# Mutating a minibinder against shikimate kinase

The target was shikimate kinase from *Psychrobacter arcticus*.

Target sequence: MVEELPSVFLVGPMGAGKTTIGRLLAKQLGRTFVDSDWYVESQTGADIAWIFDKEGEAGFRERETRAIDELTQQPQIVLATGGGAVMAAENREFLKQRGIVIYLNAPVDVQMARTAKDKSRPLLQQPNPRKILQGLYSARDPLYRQVAHIIMPTGHTYPRHMVNQLLQQLNSFCASTSVVSEPEKD

Starting binder sequence: SDELEKIIESLKAQARFLRRIIRIIKKQGDVKDPETRKIIRKLRRELMELMEELMELKEYEESKQ

The predicted pose of the binder on its target:
């Protein structure tokens, strides 16, 4: 199993459950969970707000690309990426080529309907968030789909059930890639 | 737009507030206490999400120009 299942990379909008699903999936696979934003903070010793304030968005995005390059080369991990990571072509290439990409697809209605901790998303607290969320979704959904090997709809499935579905899809993915190697008899 | 710019400024203010709260808790709280560490981790996650949202909105604003 270890050599036949590549590292797993989660993409999708903020609030799609990348951290929750990623931690559970990593636990079930016996793998390390890594978050690229936390990795950037650990490597710099500064929080993202400080990086943004001193170096701007471009500075953070350069550090994000380096983090993704480094992390996607590690075997046996489950990596959660920031929602905007797919905006850079380099990141899309690293993700697509180096592991199995899971797109946690949370359409605007699902993002609007989230409750509790996920509903704390700052944009959802602002006036008229739907139009802005739709604009973000329209810009990013094609890019998420471009890199994804597995697309998992979110919204009506509890985390435990979603992880079980993902495990089944990952096993099918691995099985289909290994079946071709069996030689003909005779 | 004016509405998007106002939202961006509001989120910047929230980020500054969260950073201040985290600093206060680390300075005055018992950082070895499990409940205190749990609160700090929660607030840092909120700050990280706020900063991601802020970057997304600024990039979206620029793409409309």
């Amino acid at each position: 199993m270890v050599e036949e299942l590549p590292s797993v990379f989660l993409v999708g909008p903020m609030g799609a459950g990348k951290t929750t699903i990623g931690r559970l999936l990593a636990k079930q696979l016996g793998r390390t969970f890594v978050d690229s934003d936390w990795y950037v903070e650990s490597q710099t010793g500064a929080d993202i707000a400080w990086i943004f304030d001193k170096e701007g968005e471009a500075g953070f995005r350069e550090r994000e690309t380096r983090a993704i390059d480094e992390l996607t080369q590690q075997p046996q991990i489950v990596l959660a990426t920031g929602g905007g990571a797919v905006m850079a072509a380099e990141n899309r290439e690293f993700l697509k080529q180096r592991g199995i990409v899971i797109y946690l697809n949370a359409p605007v209605d699902v993002q609007m309907a989230r409750t509790a901790k996920d509903k704390s998303r700052p944009l959802l607290q602002q006036p008229n968030p739907r139009k802005i969320l739709q604009g973000l979704y329209s810009a990013r959904d094609p890019l998420y789909r471009q890199v994804a090997h597995i697309i998992m709809p979110t919204g009506h499935t509890y985390p435990r059930h979603m992880v079980n579905q993902l495990l089944q899809q990952l096993n099918s993915f691995c099985a289909s890639t290994s079946v071709v190697s069996e030689p003909e008899k005779d | 737009s004016d509405e998007l710019e106002k939202i961006i400024e509001s989120l910047k203010a929230q980020a500054r507030f969260l950073r201040r709260i985290i600093r206060i808790i680390k300075k005055q709280g018992d950082v070895k206490d499990p409940e205190t560490r749990k609160i700090i981790r929660k607030l840092r996650r909120e700050l990280m999400e706020l900063m991601e949202e802020l970057m997304e909105l600024k990039e979206y604003e620029e793409s409309k120009q």

Every structure described here, and every gain, loss or lack of change in stability, was computed rather than measured.

## Round 1: M51Q, E56S, K58L

Together, M51Q, E56S and K58L were predicted to destabilize the complex. In the starting binder, Met51 lay against the target's Ile48, Ala49 and Phe52, Glu56 formed a salt bridge with target Arg140, and Lys58 rested on target Phe52 and Glu57.

The variant could not be placed reliably, so its contacts were unknown. Putting a polar amide on a hydrophobic patch and removing the charge opposite Arg140 were both plausible costs, but their effects could not be separated. The starting design remained the incumbent.

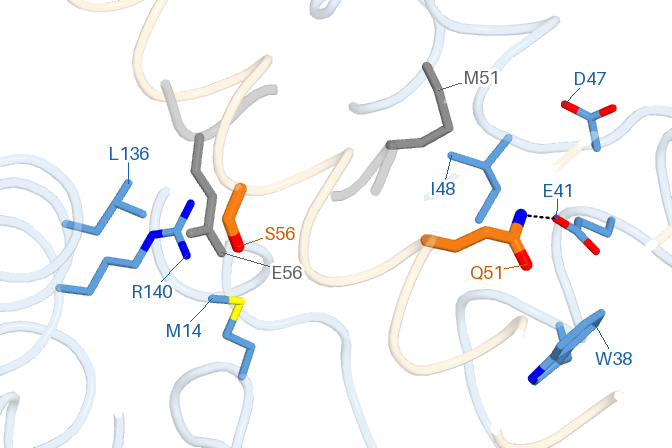
E56S and M51Q, with old side chains in gray, new ones in orange, and target residues including Trp38, Ile48 and Arg140 in blue. In every panel, a dashed line is a polar contact in that particular model; a bond that most other predictions lack is treated as absent in the text.

## Round 2: L57E

L57E was predicted to destabilize the complex and was dropped. Leu57, on the binder's second helix, had only grazed the target's Leu123, Ile132 and Leu136, and the glutamate variant had no dependable binding position. Those neighbours are all hydrophobic, so a carboxylate there would probably have shed water without finding a partner to compensate.

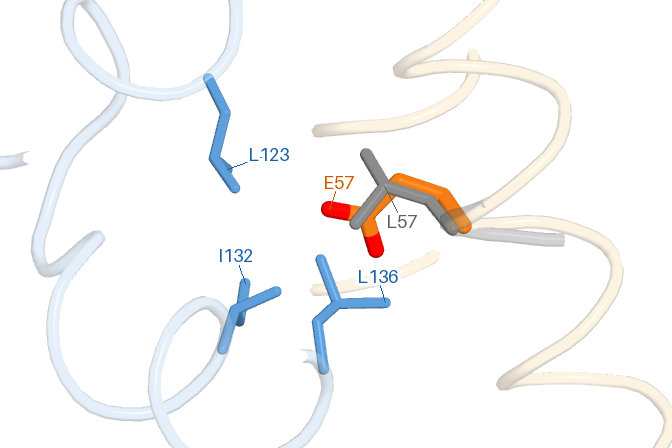
L57E overlaid on the earlier design's pose, beside target Leu123, Ile132 and Leu136.

## Round 3: Q14N, M55F, Y60Q

The prediction for Q14N, M55F and Y60Q was a destabilized complex. Binder Gln14, on the first helix, had brushed target Gln126. On the second helix, Met55 had met target Phe52, Glu57 and Phe60, while Tyr60 had covered target Gly135 and Leu136.

Losing the tyrosine ring may have removed useful packing, but with an uncertain pose and three simultaneous changes, no single mutation could be blamed. None was kept.

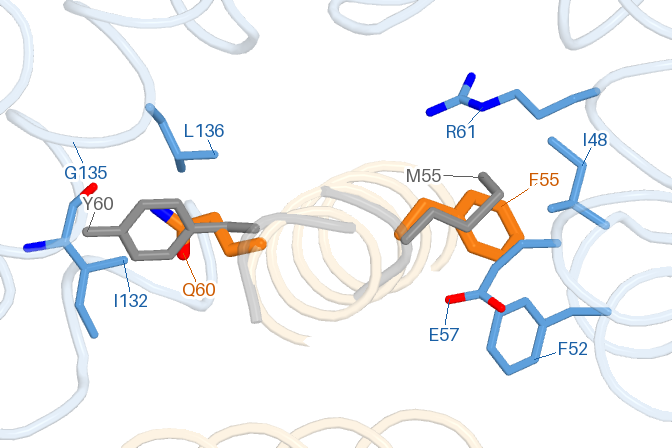
M55F and Y60Q overlaid on the earlier design's pose, with target residues including Phe52, Glu57, Gly135 and Leu136.

## Round 4: E53D

E53D was predicted to stabilize the complex. Glu53, on the binder's second helix, had touched the target's Met14, Arg121 and Leu123 and formed a salt bridge with that arginine. Aspartate, one methylene shorter, kept the bridge and the contacts with Met14 and Leu123, giving up only the packing against Arg121.

Elsewhere, binder Ile7 reached target Ile132, binder Glu56 reached target Gly84, and binder Leu57 settled against target Leu136. The shorter acid may have let the binder sit closer while preserving the charge pair. This variant became the incumbent.

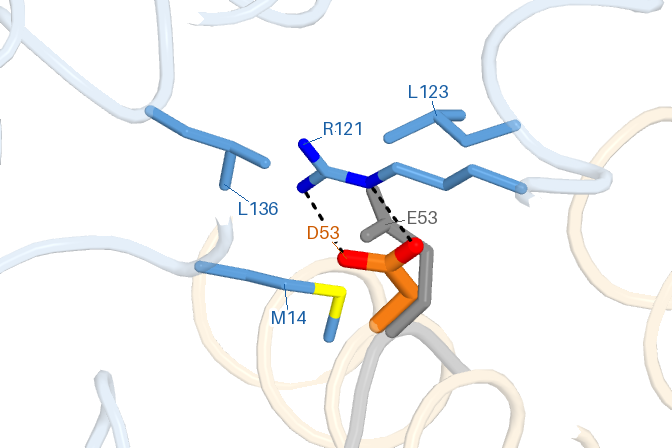
E53D among target Met14, Arg121, Leu123 and Leu136.

## Round 5: R45L, M55L, L57Y

Combining R45L, M55L and L57Y was predicted to destabilize the complex greatly. Binder Arg45 had no lasting target contact, whereas Met55 had lain among target Phe52, Glu57, Phe60 and Arg61, and Leu57 against target Leu136.

A branched leucine may have fitted the methionine's site poorly, or tyrosine may have been too bulky at position 57. Without a trustworthy pose, both ideas remained guesses. The incumbent stood.

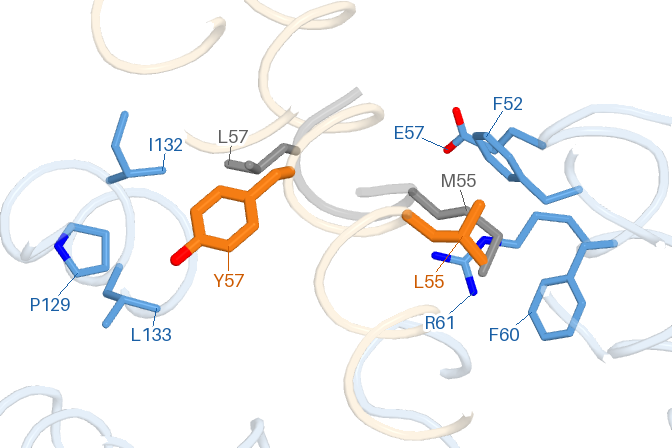
M55L and L57Y with target residues including Phe52, Phe60, Arg61 and Ile132.

## Round 6: I7L, E52R, E56D

I7L, E52R and E56D were jointly predicted to stabilize the complex greatly. Binder Glu52 had held its negative charge close to the target's Asp37. Arginine reversed that charge, lay against Asp37 and formed salt bridges with both it and target Asp35, while still touching target Met14.

Binder Asp56 kept the salt bridge to target Arg140 and met target Leu136, but lost the glutamate's packing against Gly83, Gly84 and Arg140 and its hydrogen bonds with the latter two. Binder Leu7 stayed on target Gln126 and left Ile132. Around these sites, binder Arg19 and Leu47 gained packing with target Asp47, and binder Arg44 with target Trp38. Binder Leu50, Met55 and Leu57 drew away from target Pro122, Arg61 and Leu136, respectively.

Turning repulsion into attraction at position 52 was a chemically appealing explanation, although that mutation was not tested alone. All three were carried forward.

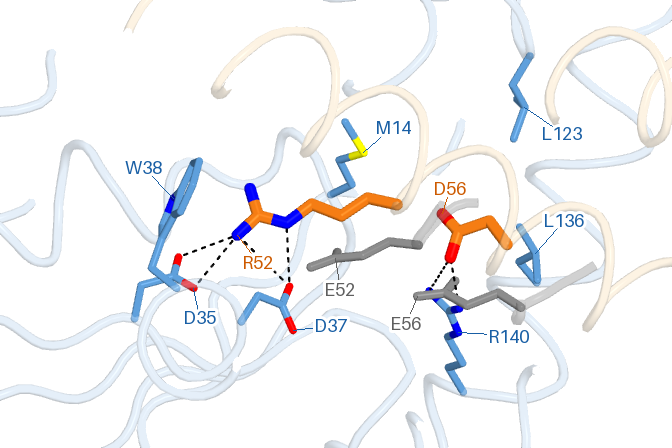
E56D and E52R with target residues including Asp35, Asp37, Leu136 and Arg140.

## Round 7: R45V, M55F, K58L

The set R45V, M55F and K58L was predicted to stabilize the complex. Binder Met55 had been touching the target's Phe52 and Phe60. Phenylalanine kept those aromatic neighbours and also reached target Ile48 and Glu57. Binder Leu58 retained the lysine's contact with target Glu57 and added Phe52, while Val45, like the arginine before it, only skimmed target Trp38.

Binder Lys12 also came to rest on target Phe52, binder Glu62 no longer sat near the like-charged target Glu57, and binder Arg52 lost touch with target Met14. Fuller hydrophobic coverage around Phe52 may have accounted for the gain. M55F and K58L had each appeared in an unfavorable set earlier, a reminder that a group's result does not judge each member. The three mutations entered the incumbent.

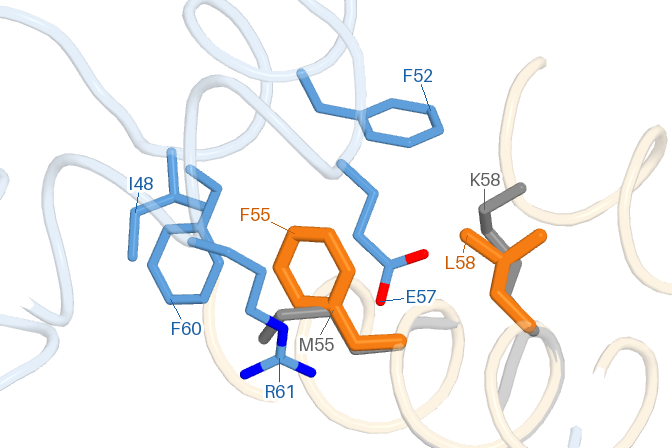
M55F and K58L beside target Ile48, Phe52, Glu57, Phe60 and Arg61.

## Round 8: E59D

With E59D, predicted stability was essentially unchanged. Binder Glu59 had contacted the target's Met87 and Leu136 and paired with Arg140. Aspartate kept that salt bridge and added one to target Arg61, but it lost the packing and, along with binder Glu62, sat near the negative target Glu57. The gains and losses seemed to cancel, and Glu59 stayed.

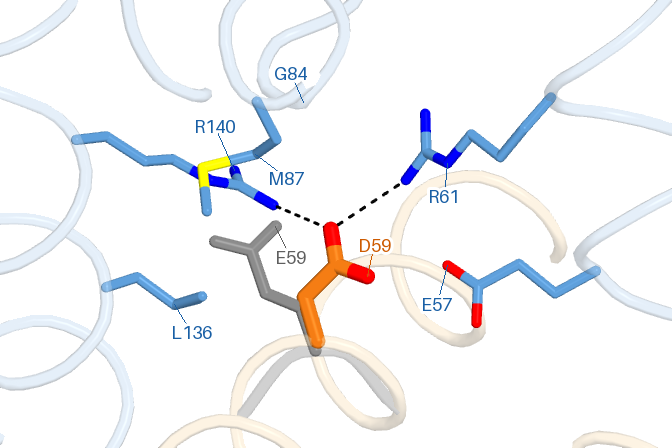
E59D with target residues including Glu57, Arg61, Met87 and Arg140.

## Round 9: F55Y

F55Y was predicted to destabilize the complex. The binder's tyrosine touched the same target residues as phenylalanine had, namely Ile48, Phe52, Glu57 and Phe60, so the contacts did not explain the loss. One possibility was that the added hydroxyl was crowded or poorly solvated in this largely nonpolar site. Phe55 was retained.

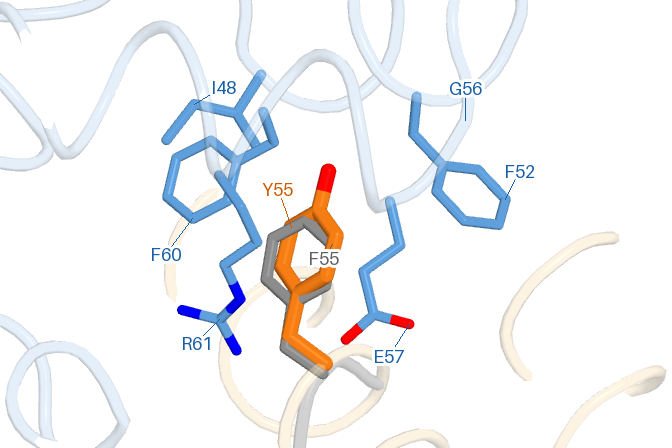
F55Y with target residues including Ile48, Phe52, Glu57 and Phe60.

## Round 10: A13Q

A13Q made no appreciable difference to predicted stability. Neither side chain at this first-helix position engaged the target consistently, which fitted the neutral result. Binder Arg41 came near the like-charged target Arg23 without an evident net cost. The incumbent kept Ala13.

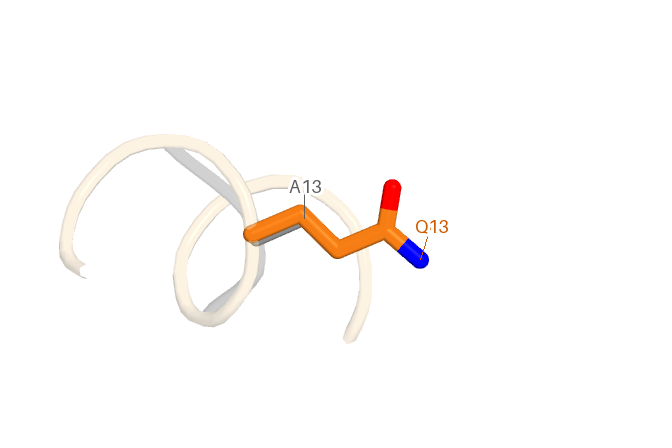
A13Q, with no target residue near enough to draw.

## Round 11: R16N, R19M, M48Y

A large destabilization was predicted for R16N, R19M and M48Y together. On the binder's first helix, Arg16 had formed a salt bridge with target Asp53, and Arg19 had paired with target Asp47 while lying along Ala49 and Trp50. Binder Met48 had nestled among target Asp37, Trp38, Glu41 and Ile48.

The variant yielded no reliable pose. Removing the positive charges from an acidic surface could have been costly, as could replacing a flexible methionine with a rigid ring. The set was discarded.

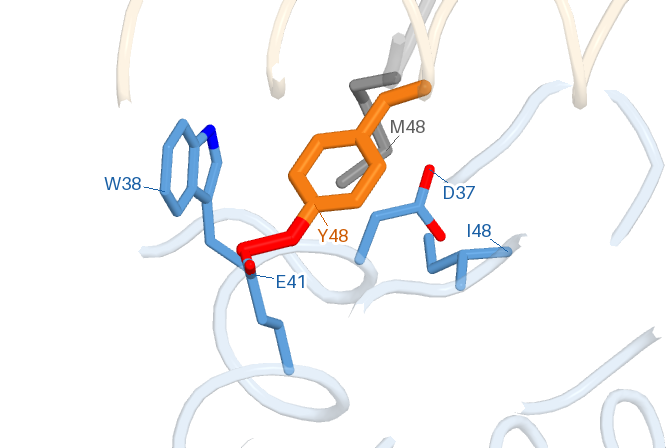
M48Y among target Asp37, Trp38, Glu41 and Ile48.

## Round 12: M51V

On its own, M51V was predicted to destabilize the complex severely. Binder Met51 had spanned the target's Ile48, Ala49 and Phe52. Valine still touched the first two but fell short of Phe52.

This isolated change suggested that reach across the hydrophobic patch mattered, although valine's lower helix propensity may also have contributed. Met51 stayed.

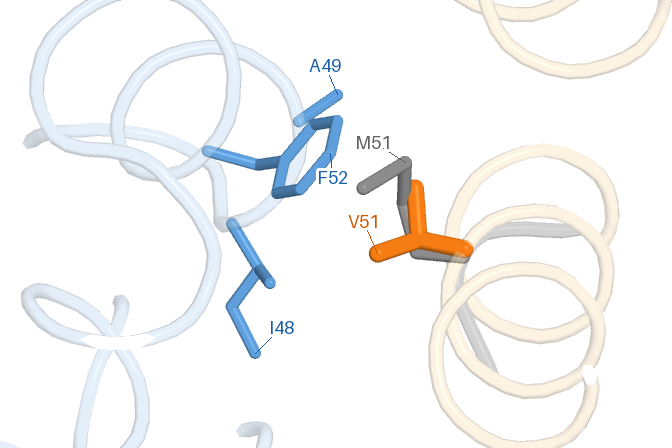
M51V facing target Ile48, Ala49 and Phe52.

## Round 13: E3Y, F55K, E59H

E3Y, F55K and E59H were predicted to destabilize the complex by a wide margin. Binder Glu3 had no persistent partner. Phe55, however, had occupied the site formed by target Ile48, Phe52, Glu57 and Phe60, and Glu59 had bridged to target Arg140 while touching Met87 and Leu136.

The new arrangement was uncertain. A charged lysine among aromatic rings and the loss of an acid beside Arg140 were both plausible causes. The incumbent was unchanged.

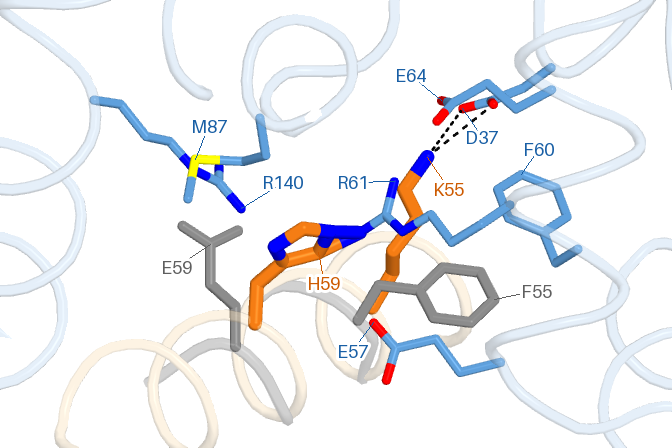
F55K and E59H with target residues including Glu57, Phe60, Met87 and Arg140.

## Round 14: K12M, M51L, L54S

For K12M, M51L and L54S, the prediction was a strongly destabilized complex. All three binder positions still touched target Phe52, and Leu51 also kept target Ile48 and Ala49, so their contacts explained little. Nearby, binder Phe55 lost target Ile48, and binder Glu62 approached the like-charged target Glu57.

A differently shaped leucine or a small polar serine may have loosened the fit around Phe52, since touching the same residues does not guarantee packing equally well. None of the mutations was adopted.

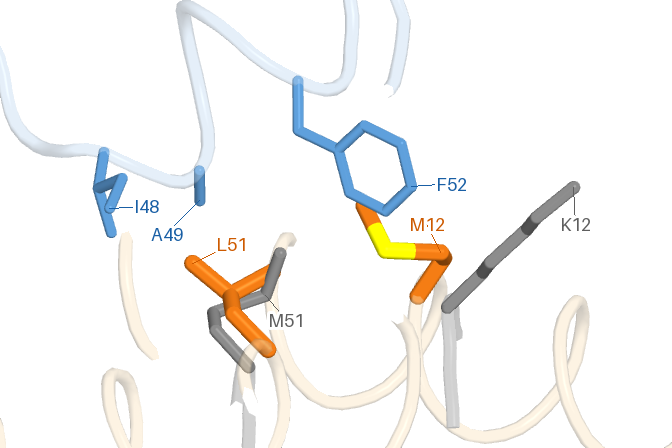
M51L and K12M beside target Ile48, Ala49 and Phe52.

## Round 15: K38R

K38R left predicted stability about where it was. The swap preserved a positive charge on the binder's second helix, where neither residue made sustained contact with the target. Lys38 was kept.

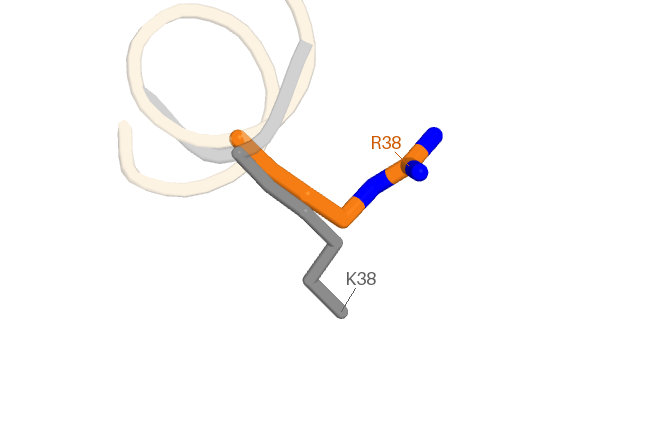
K38R, with no target residue within drawing range.

## Round 16: K32S

The predicted effect of K32S was neutral. This position lay in the loop between the binder's helices, and neither lysine nor serine held on to the target, so the lost charge apparently mattered little. The incumbent retained Lys32.

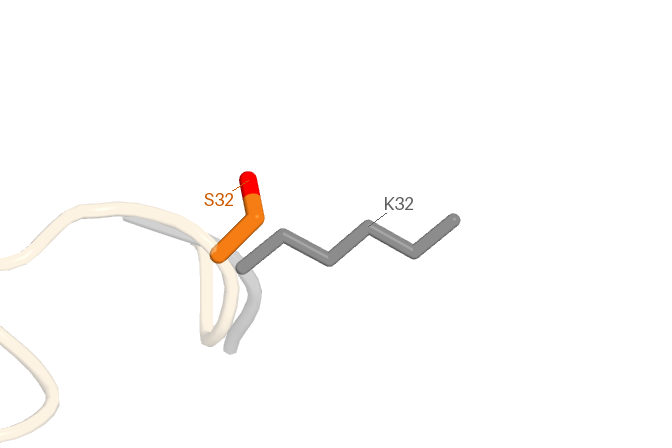
K32S, with no target residue close enough to appear.

## Round 17: K12F, R44M, Y60E

Introducing K12F, R44M and Y60E was predicted to destabilize the complex sharply. Binder Lys12 had leaned on target Phe52, Arg44 had lain against target Trp38 and paired with Glu41, and Tyr60 had covered target Ile132 and Gly135.

No convincing pose emerged. Methionine could not replace the salt bridge, and glutamate seemed ill suited to the tyrosine's nonpolar site, but each mutation's share was unresolved. All three were dropped.

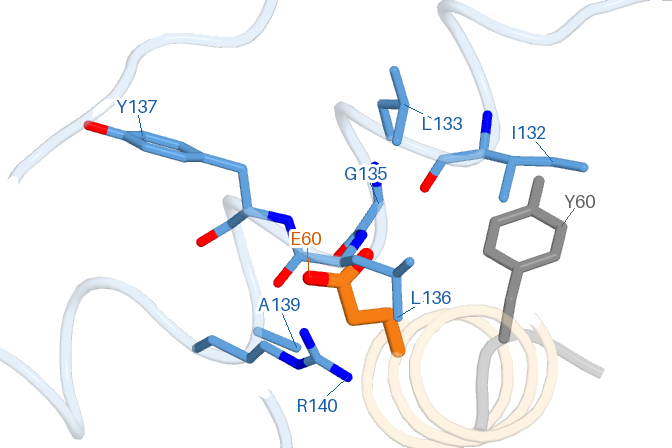
Y60E overlaid on the earlier design's pose, with target residues including Ile132, Gly135, Leu136 and Arg140.

## Round 18: L47M

L47M was predicted to leave the complex about as stable as before. Like leucine, the binder's methionine contacted target Asp47 and Ala49, suggesting that either hydrophobic side chain could serve. Binder Glu49 and Arg52 gained contact with target Met14 without a clear benefit, and Leu47 remained.

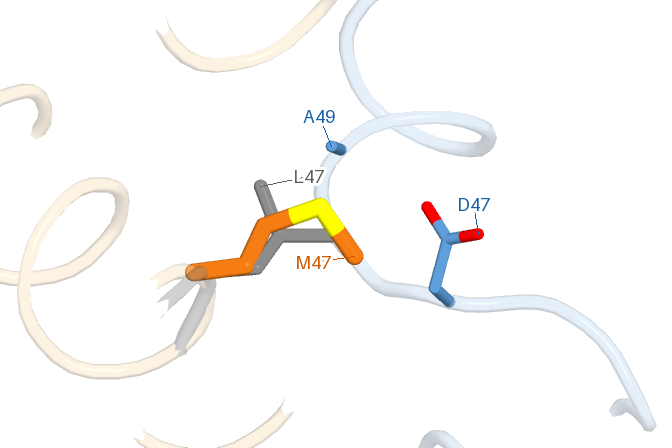
L47M next to target Asp47 and Ala49.

## The final design and what the target wants

The best design was the incumbent from round 7, carrying I7L, R45V, E52R, E53D, M55F, E56D and K58L. Its complex was predicted to be far more stable than the starting one, and its interface was modelled with confidence.

Final binder sequence: SDELEKLIESLKAQARFLRRIIRIIKKQGDVKDPETRKIIRKLRVELMELMRDLFDLLEYEESKQ

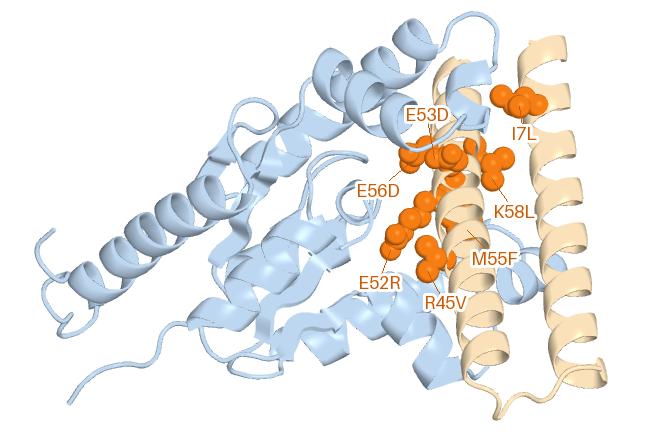
The whole final complex, with the target in pale blue, the binder in pale orange and side chains that differ from the start as orange spheres.

The predictions favored a hydrophobic centre on the binder's second helix, covering the target's Ile48, Ala49, Phe52 and Phe60. The clearest preferences were for the long, flexible Met51 over valine and for Phe55 over tyrosine. Binder Met48, Leu54 and Leu58 extended this surface, and Leu57 and Tyr60 covered a second patch around target Ile132.

Around that centre, the favored design matched charges. Binder Arg16, Arg19, Arg44 and Arg52 faced the target's Asp53, Asp47, Glu41 and the Asp35/Asp37 pair, respectively, although these binder positions were varied only in groups. Binder Asp53 paired with target Arg121, and binder Asp56 and Glu59 with target Arg140. The shorter acid was preferred at position 53, while either served at 59.

Substitutions at binder positions 13, 32 and 38, away from the interface, changed little. The predictions argued against a short branched side chain at 51, added polarity at 55 and an acid at 57, and, less directly, against removing salt bridges or placing an acid opposite the target's Asp37.